User: The target is a monooxygenase from the FCB group (this sequence may be one domain of it).
Target sequence: MQAQLITYQLKDISQAEYLKQMVEPDAPIIAKVQGLISKTWLTDVAKNTFGGFYLWENKAAMDNFMHSDLVKAVVSRPYVTNVSSVDFEVNERASQITRGIPLMSSAANA
Starting nanobody sequence: QVQLQESGGGLVQAGGSLRLSCAASGSISSVKFLGWYRQAPGKQREFVAISIGTSTMYAGSVKGRFTISRDNAKNTVYLQMNSLEPEDTAVYYCNVWRSGTDYWGQGTQVTVSA

The predicted pose of the binder on its target:
Amino acid sequence: MQAQLITYQLKDISQAEYLKQMVEPDAPIIAKVQGLISKTWLTDVAKNTFGGFYLWENKAAMDNFMHSDLVKAVVSRPYVTNVSSVDFEVNERASQITRGIPLMSSAANA
Amino acid sequence: QVQLQESGGGLVQAGGSLRLSCAASGSISSVKFLGWYRQAPGKQREFVAISIGTSTMYAGSVKGRFTISRDNAKNTVYLQMNSLEPEDTAVYYCNVWRSGTDYWGQGTQVTVSA
């Protein structure tokens, strides 16, 4: 299991247009990414910092996402800047105790 | 369009080092996604290293041994390969994504002898 924090900043776009052009259309697409357990969407308007916290079944699923056409397109959008990604192995036992791993994320665990 | 040319491949003994270079025909300063892939005979092309936004990512098999970098002034992408293993033997391809399209170089052969 791999955890990932992706962050970016916005340039020359309103919050309403960011939601309409990126968040709303991309969320249902990202929900279908193979090997994604969950994404928590993150927002800090005051610091102009946005992104997501991802949980992946394994590192291979995360790596496949990160070189996908979807990610290539997202990082190249003119209003998206300073994309950063950091990732970690998950301590699954400890994370289960603190409810850090979603239950019933999918009936199909393939 | 972007034309890419790899260089720096060759034959090296296990434990050795190589530095691959990829010269681009145009500016790469605005490119947000570029990287290195490799293909061994009879295998699918696999991800090695990418530069994405302000971050770099590596395949697990090369992490800690390989380093991707770029020099925007020279329009060049690099792959520093240390502690090479026979399993690193492949053709190495430079990749740049621009305007919805992947651009690939012709590849450079890396052969690691035991």
């Amino acid at each position: 299991m791999q955890a990932q924090l992706i962050t970016y900043q916005l340039k020359d776009i309103s919050q309403a247009e960011y939601l309409k052009q990126m968040v709303e259309p991309d969320a249902p697409i990202i929900a279908k990414v193979q090997g994604l357990i969950s994404k928590t969407w993150l927002t800090d308007v005051a610091k102009n910092t946005f992104g997501g916290f991802y949980l992946w079944e394994n590192k291979a699923a995360m790596d496949n996402f990160m070189h996908s056409d979807l990610v290539k397109a997202v990082v190249s959008r003119p209003y998206v800047t300073n994309v950063s990604s950091v990732d970690f192995e998950v301590n699954e036992r400890a994370s289960q105790i603190t409810r850090g791993i979603p239950l019933m994320s999918s009936a199909a665990n393939a | 369009q972007v034309q890419l040319q790899e260089s720096g491949g060759g034959l090296v003994q296990a434990g050795g080092s190589l530095r691959l270079s990829c010269a681009a025909s145009g500016s790469i300063s605005s490119v947000k996604f570029l990287g290195w892939y490799r293909q061994a005979p009879g295998k699918q092309r696999e991800f090695v290293a990418i530069s994405i936004g302000t971050s770099t990512m590596y395949a697990g098999s090369v992490k800690g041994r390989f380093t991707i970098s770029r020099d925007n002034a020279k329009n060049t992408v690099y792959l520093q390969m240390n502690s090479l293993e026979p399993e690193d033997t492949a053709v190495y391809y430079c990749n740049v994504w621009r305007s919805g399209t992947d651009y690939w170089g012709q590849g450079t052969q890396v052969t690691v002898s035991a």
The structures and binding outcomes discussed here are all computed by structure prediction; none is a measurement. Step 1 is F33I, in CDR1. What does it do?

Reply: It is predicted to be strongly deleterious, so the starting design stays as the parent. Counting sequentially along each chain, F33 of the binder lies against H67 and K72 of the target. With I33 the model no longer settles on a docked arrangement, so there are no new contacts to read. The likely reason is the loss of the flat aromatic ring, which isoleucine's branched chain does not replace.

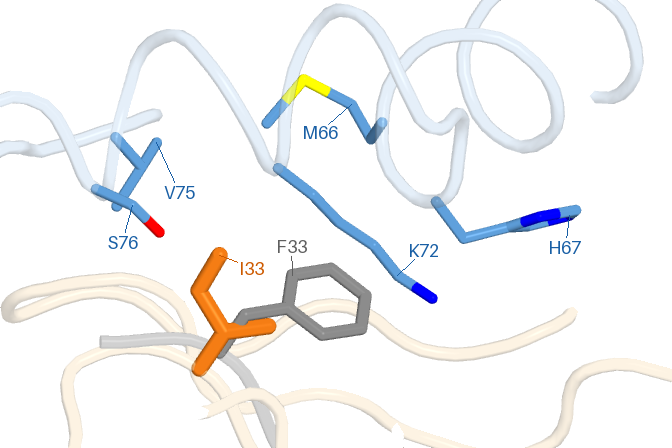
F33I, with the old side chain in gray, the new one in orange and target residues, including H67 and K72, in blue. Dashes in these pictures mark polar contacts in a single prediction; the description keeps to bonds found in a majority of the models.

User: Step 2 moves to CDR2 with I52Y. Does the parent change?

Reply: No. Predicted binding is sharply reduced. In the parent, I52 sits on target M66 and V75, a greasy pairing. Y52 leaves the complex without a trustworthy pose. Tyrosine is bulkier and carries a polar hydroxyl, and probably fits poorly where a compact, oily side chain was.

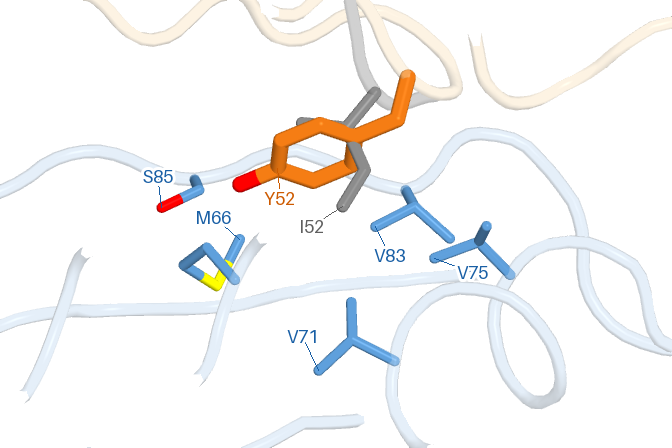
I52Y laid onto the earlier design's pose, near target M66, V75 and V83.

User: Step 3 goes back to position 33 with F33W, which keeps an aromatic ring. How does it rank?

Reply: Far lower than the parent, which is kept. F33 touches target H67 and K72, but the model cannot place the W33 variant with confidence. Since this swap keeps aromaticity, a ring alone seems not to be enough; tryptophan's extra size is the plausible problem.

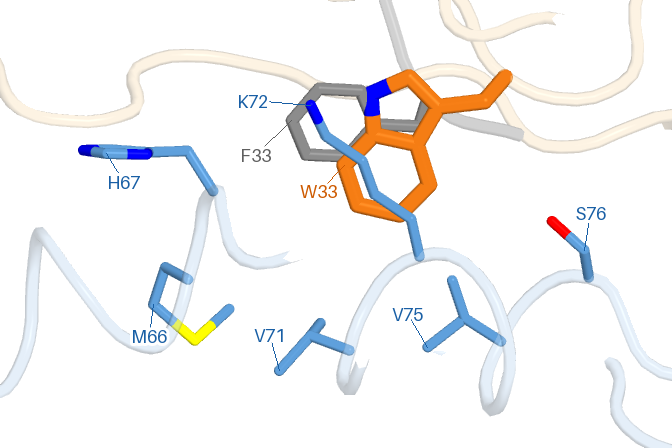
F33W beside target H67, K72 and V75.

User: Step 4 is G53D, in CDR2. What is the effect?

Reply: The predicted effect is neutral, and the swap is not carried forward. G53 only grazes target V83. D53 does more: its side chain hydrogen-bonds to the backbone of N82 and V83 and rests against both, while I50 picks up a contact with H67. The contacts alone don't explain why these additions bring no predicted gain.

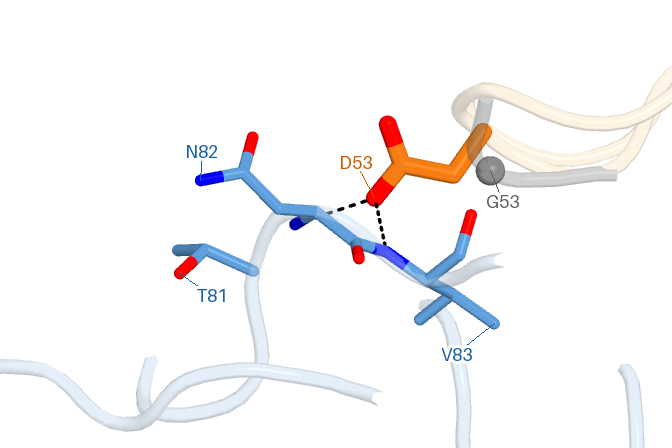
G53D facing target T81, N82 and V83.

User: Step 5 makes four swaps together, T54I/M57D/Y58N in CDR2 and D102W in CDR3. What happens?

Reply: The combination ranks far below the parent, which stays. In the parent, T54 touches target N82 and bonds to the backbone of V83, M57 covers M62 and M66, and Y58 uses its own backbone to bond to K59. D102 forms a salt bridge with K72, though it also sits near the like-charged D69. The variant has no dependable pose. Losing the acid that pairs with K72 may hurt, as may putting a new one near D63, but the four effects can't be separated.

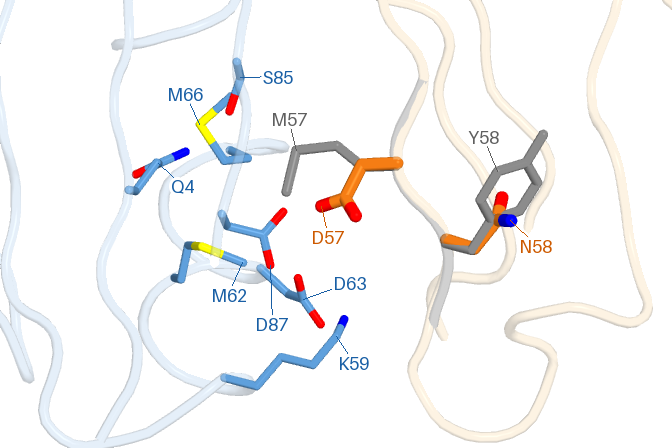
M57D and Y58N laid onto the earlier design's pose, near target K59, M62, D63 and M66.

User: Step 6 is W97D, in CDR3. Does an acid work there?

Reply: In silico it underperforms the parent by a wide margin, and W97 is kept. That tryptophan lies against target K72. An acid might be expected to suit a lysine, yet the predicted complex loses its definition. The inference is that the broad aromatic surface matters more here than an opposite charge.

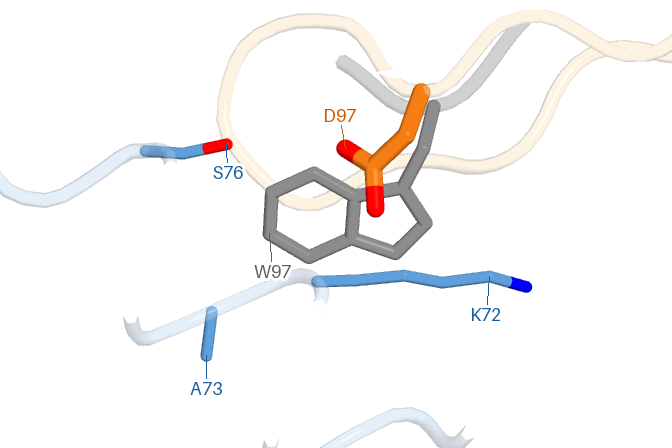
W97D laid onto the earlier design's pose, near target K72, A73 and S76.

User: Step 7 is S55L, in CDR2. Better or worse?

Reply: Better: predicted binding is plainly improved, and S55L joins the parent. S55 touches target S84 and S85 and its side chain bonds to the backbone of S85. L55 gives up that bond and keeps only the packing on S85. T54 also loses its contact with N82 and its backbone-to-backbone bond with V83, and I52 lets go of M66. In return, K32's side chain now bonds to the backbone of R77 and V80, and F33 reaches V75. Those distant gains may account for the result, because the contacts at position 55 itself do not.

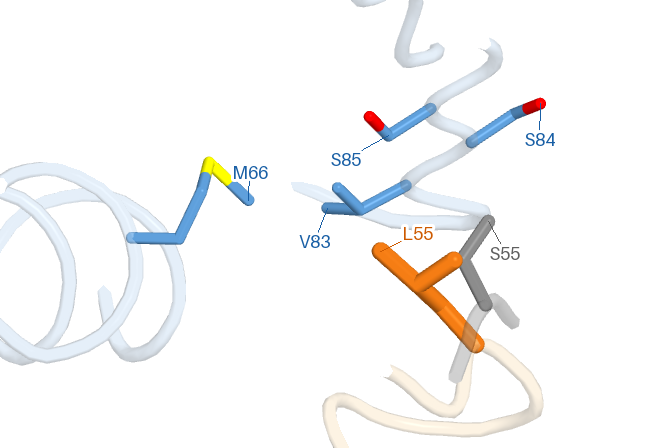
S55L near target V83, S84 and S85.

User: Step 8 combines V31S/K32R in CDR1 with W97G/D102E in CDR3. What does the model say?

Reply: The predicted effect is strongly negative, so the parent carrying L55 stands. V31 has no steady target contact. K32 bonds through its side chain to the backbone of target V75, R77 and V80 and touches S76; W97 covers K72, A73 and S76; D102 pairs with K72. With all four changed, the interface can't be modelled reliably. Glycine's lack of a side chain at 97 is a likely contributor, but nothing here isolates it.

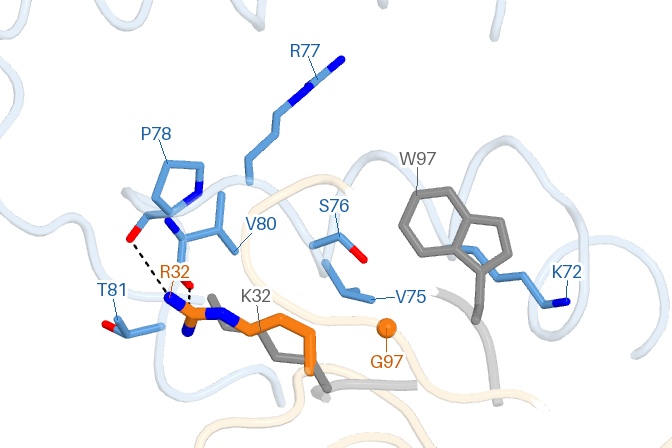
K32R and W97G near target K72, S76, R77 and V80.

User: Step 9 is K32G/F33Y/L55N/W97F, spread over all three CDRs. Does it beat the parent?

Reply: It falls well short in the predictions, and the parent is unchanged. The swaps affect K32's bonds to the target backbone, F33's packing on H67, K72 and V75, L55's contact with S85, and W97's cover over K72, A73 and S76. No firm docking emerges for the variant. K32G removes both length and charge, which could be costly, but the blame is shared among four changes.

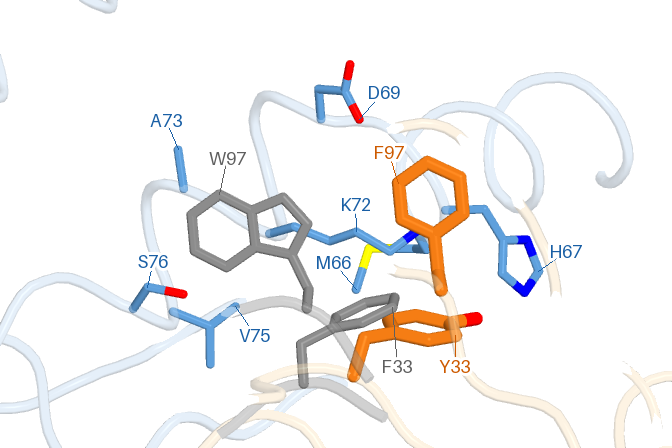
F33Y and W97F near target H67, K72, V75 and S76.

User: Step 10 is a single swap, T54G in CDR2. What is its effect?

Reply: It is predicted to be markedly deleterious on this parent, which therefore keeps T54. Neither T54 nor G54 holds a steady target contact. Nearby, I52 gains M66 but loses V83, and I50 loses M66. These small shifts don't explain so large a drop. Glycine's added flexibility might loosen the loop, but that is only a guess.

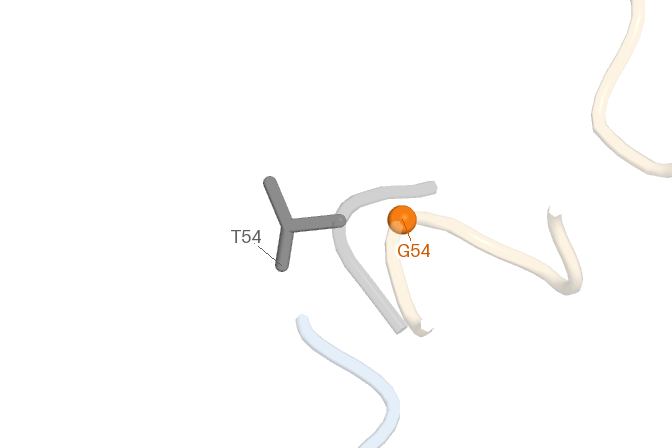
T54G, with no target residue close enough to be drawn.

User: Step 11 is K32T, in CDR1. Can a short polar residue serve there?

Reply: Not according to the model: the variant ranks far lower, and K32 remains in the parent. The lysine side chain bonds to the backbone of target V75, R77 and V80 and lies against S76. With T32 the pose becomes uncertain. Threonine is probably too short to span those same partners.

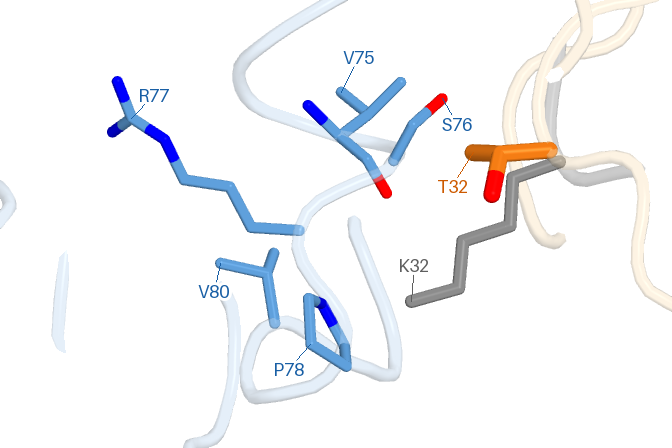
K32T laid onto the earlier design's pose, near target V75, S76, R77 and V80.

User: Step 12 is F33Y/L55S/M57N/S99R. How does that set fare?

Reply: Predicted binding is greatly reduced, and none of the four is kept. F33 contacts target H67, K72 and V75, L55 contacts S85, and M57 contacts M66; S99 has no steady partner. The variant yields no reliable interface. Three of the swaps add polarity where the parent has oily side chains, a reasonable suspect, though the set doesn't show which one matters.

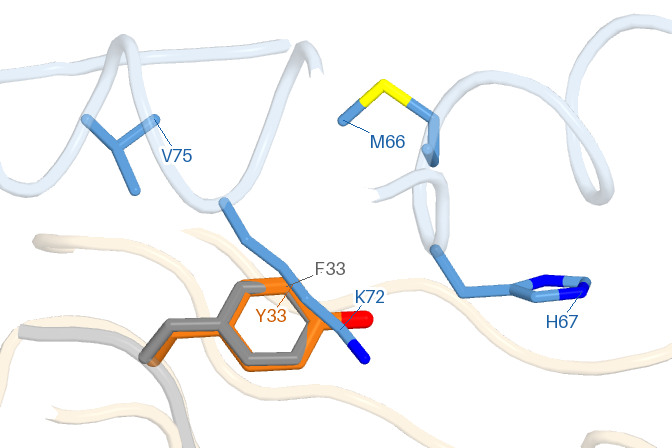
F33Y near target H67, K72 and V75.

User: Step 13 is M57Y, in CDR2. Is it carried forward?

Reply: Yes, it outperforms the parent in silico and becomes part of it. M57 touches only target M66. Y57 packs on M62, D63 and M66 and adds a hydrogen bond to D63, while L55 also gains S84. Tyrosine seems to suit this mixed patch because its ring can lie on the methionines while its hydroxyl offers the acid a polar partner.

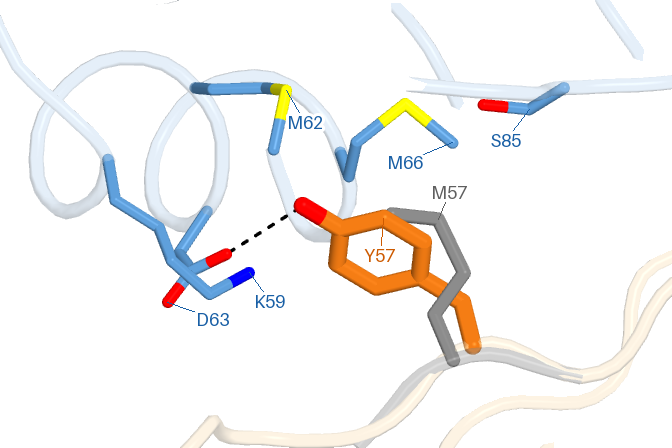
M57Y near target M62, D63 and M66.

User: Step 14 is F33L in CDR1 with I52V/L55V/Y58M in CDR2, mostly one oily residue for another. Does that hold up?

Reply: No, it ranks far below the new parent, which is retained. There, F33 covers target H67, K72 and V75, I52 sits on V75 and V83, L55 meets V83, S84 and S85, and Y58 only brushes K59. The changed design can't be docked with confidence. Being hydrophobic is evidently not sufficient for the set; lost size and aromaticity may both count.

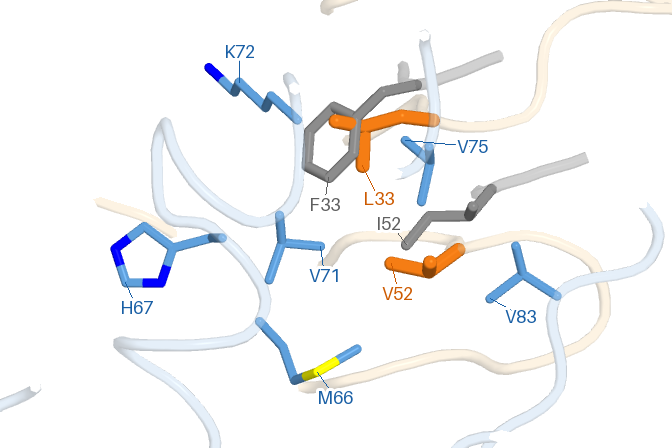
F33L and I52V near target M66, H67, K72 and V75.

User: Step 15 is I50L/L55F/Y57L in CDR2 and W97Q in CDR3. What is the verdict?

Reply: The set is predicted to be strongly deleterious, and the parent holds. I50 rests on target M66, L55 on V83, S84 and S85, and W97 on D69 and K72. Y57 has its three-residue footprint and the bond to D63, which leucine cannot make. No convincing pose remains. Losing that bond, or the ring at 97, could contribute, but the swaps come as a group.

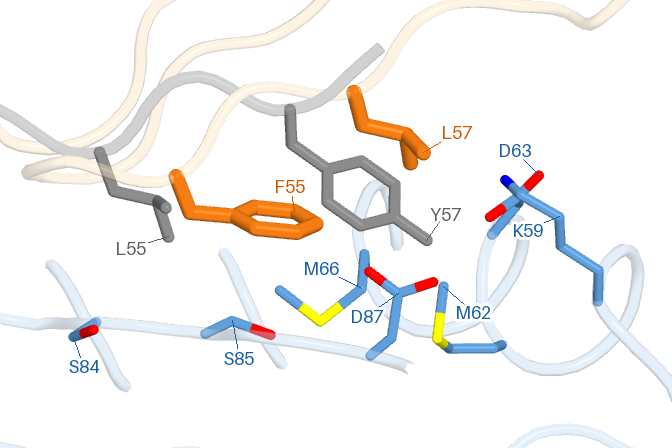
Y57L and L55F near target M62, D63, M66 and S85.

User: Step 16 is F33Y/L55N/Y57G/D102E. Does D102E, at least, look tolerable?

Reply: That can't be told from this set, which ranks far lower than the parent and is dropped. E102 keeps the negative charge that D102 uses to pair with target K72, but it arrives alongside the loss of Y57's side chain and changes to F33 and L55. The model finds no stable arrangement. Y57G strips away the contacts with M62, D63 and M66, a probable though unproven cause.

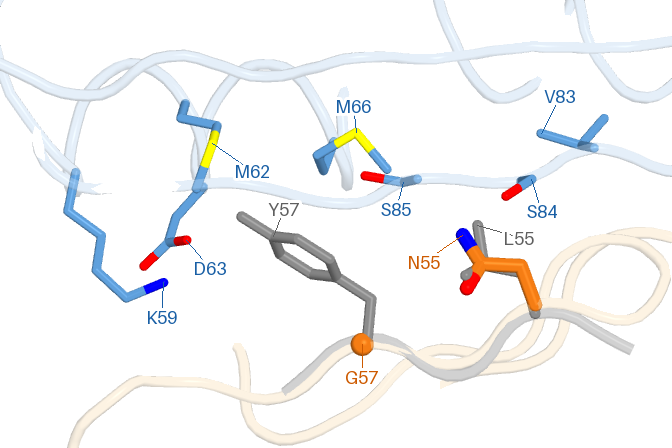
L55N and Y57G laid onto the earlier design's pose, near target D63, M66, S84 and S85.

User: Step 17 is I50L/T54G in CDR2 with W97F/S99G in CDR3. What is the outcome?

Reply: The four together rank plainly higher, and all are carried forward. L50 moves from target M66 to H67. G54 just grazes V83, and neighbouring G53 gains a backbone-to-backbone bond with V83. F97 keeps K72 but gives up D69, while position 99 has no steady contact before or after. I52 regains M66 but loses V83, Y57 loses M62, and K32 loses its bond to R77. With such a mixed balance, the contacts don't settle the reason. T54G, harmful alone in step 10, is accepted in this company and on a parent that now has Y57.

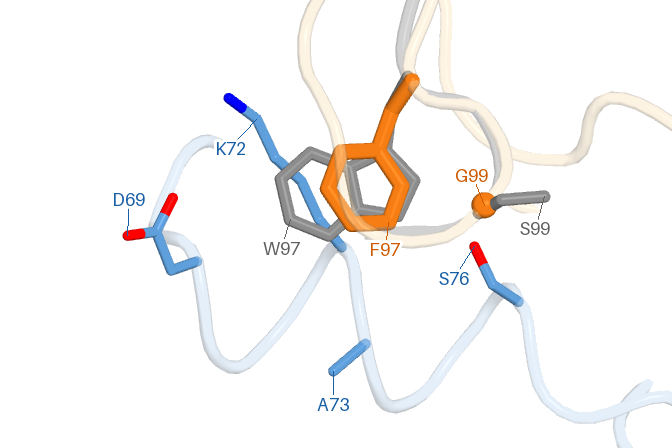
W97F and S99G near target D69, K72 and S76.

User: Step 18 is L55S, which restores the starting residue at 55. Does it matter now?

Reply: A great deal: predicted binding is strongly reduced, and L55 stays. The leucine packs on target V83, S84 and S85, whereas S55 only skims them. Y57 regains M62, but that doesn't compensate. Serine's small side chain probably fills too little of the space.

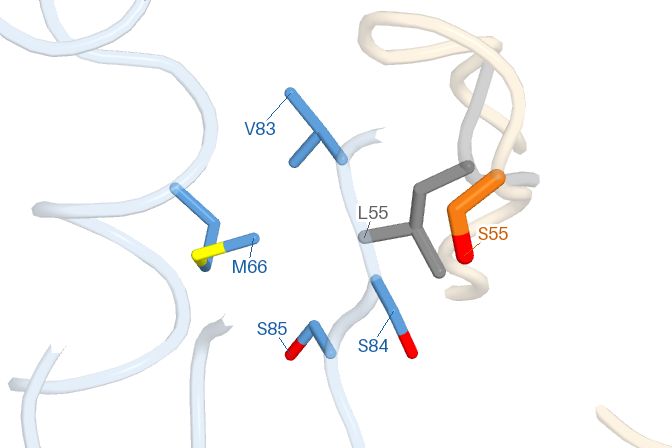
L55S near target V83, S84 and S85.

User: Which design is best overall, then, and what is its sequence?

Reply: The best is the parent from step 17, which joins S55L and M57Y to I50L/T54G/W97F/S99G. It is predicted to be far better than the start, with a confidently modelled interface, though whether it really binds is unknown.
Final sequence: QVQLQESGGGLVQAGGSLRLSCAASGSISSVKFLGWYRQAPGKQREFVALSIGGLTYYAGSVKGRFTISRDNAKNTVYLQMNSLEPEDTAVYYCNVFRGGTDYWGQGTQVTVSA

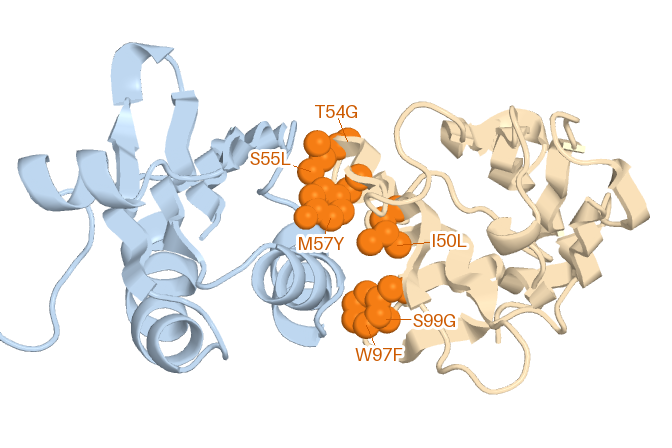
The whole final complex, with the target in pale blue, the binder in pale orange and the side chains that differ from the start as orange spheres.

User: What does this target want from a binder?

Reply: The predictions favor a mostly hydrophobic and aromatic surface, framed by a few well-placed polar contacts. At 33, phenylalanine is favored against target H67, K72 and V75: isoleucine and tryptophan each fail alone, while tyrosine and leucine fail only within groups. At 52, isoleucine suits M66 and V75, and tyrosine is best avoided. Position 50 accepts isoleucine or, in the final set, leucine.

At 55, leucine is favored over serine, by swaps in both directions. At 57, tyrosine serves both M66 and D63, and it improves on methionine in a single swap. At 97, an aromatic residue looks best over K72; aspartate fails alone, and phenylalanine works in the final set but not in step 9's.

For charge, keep a lysine at 32 to reach the target's backbone around V75 to V80; threonine is too costly, and arginine was tried only in a failing group. Keep D102 for its salt bridge with K72, although its replacements were never tested alone. G53 can bond to V83 through its backbone, and an aspartate there brings no gain. Treat T54G with caution, since its predicted effect depends on the surrounding residues.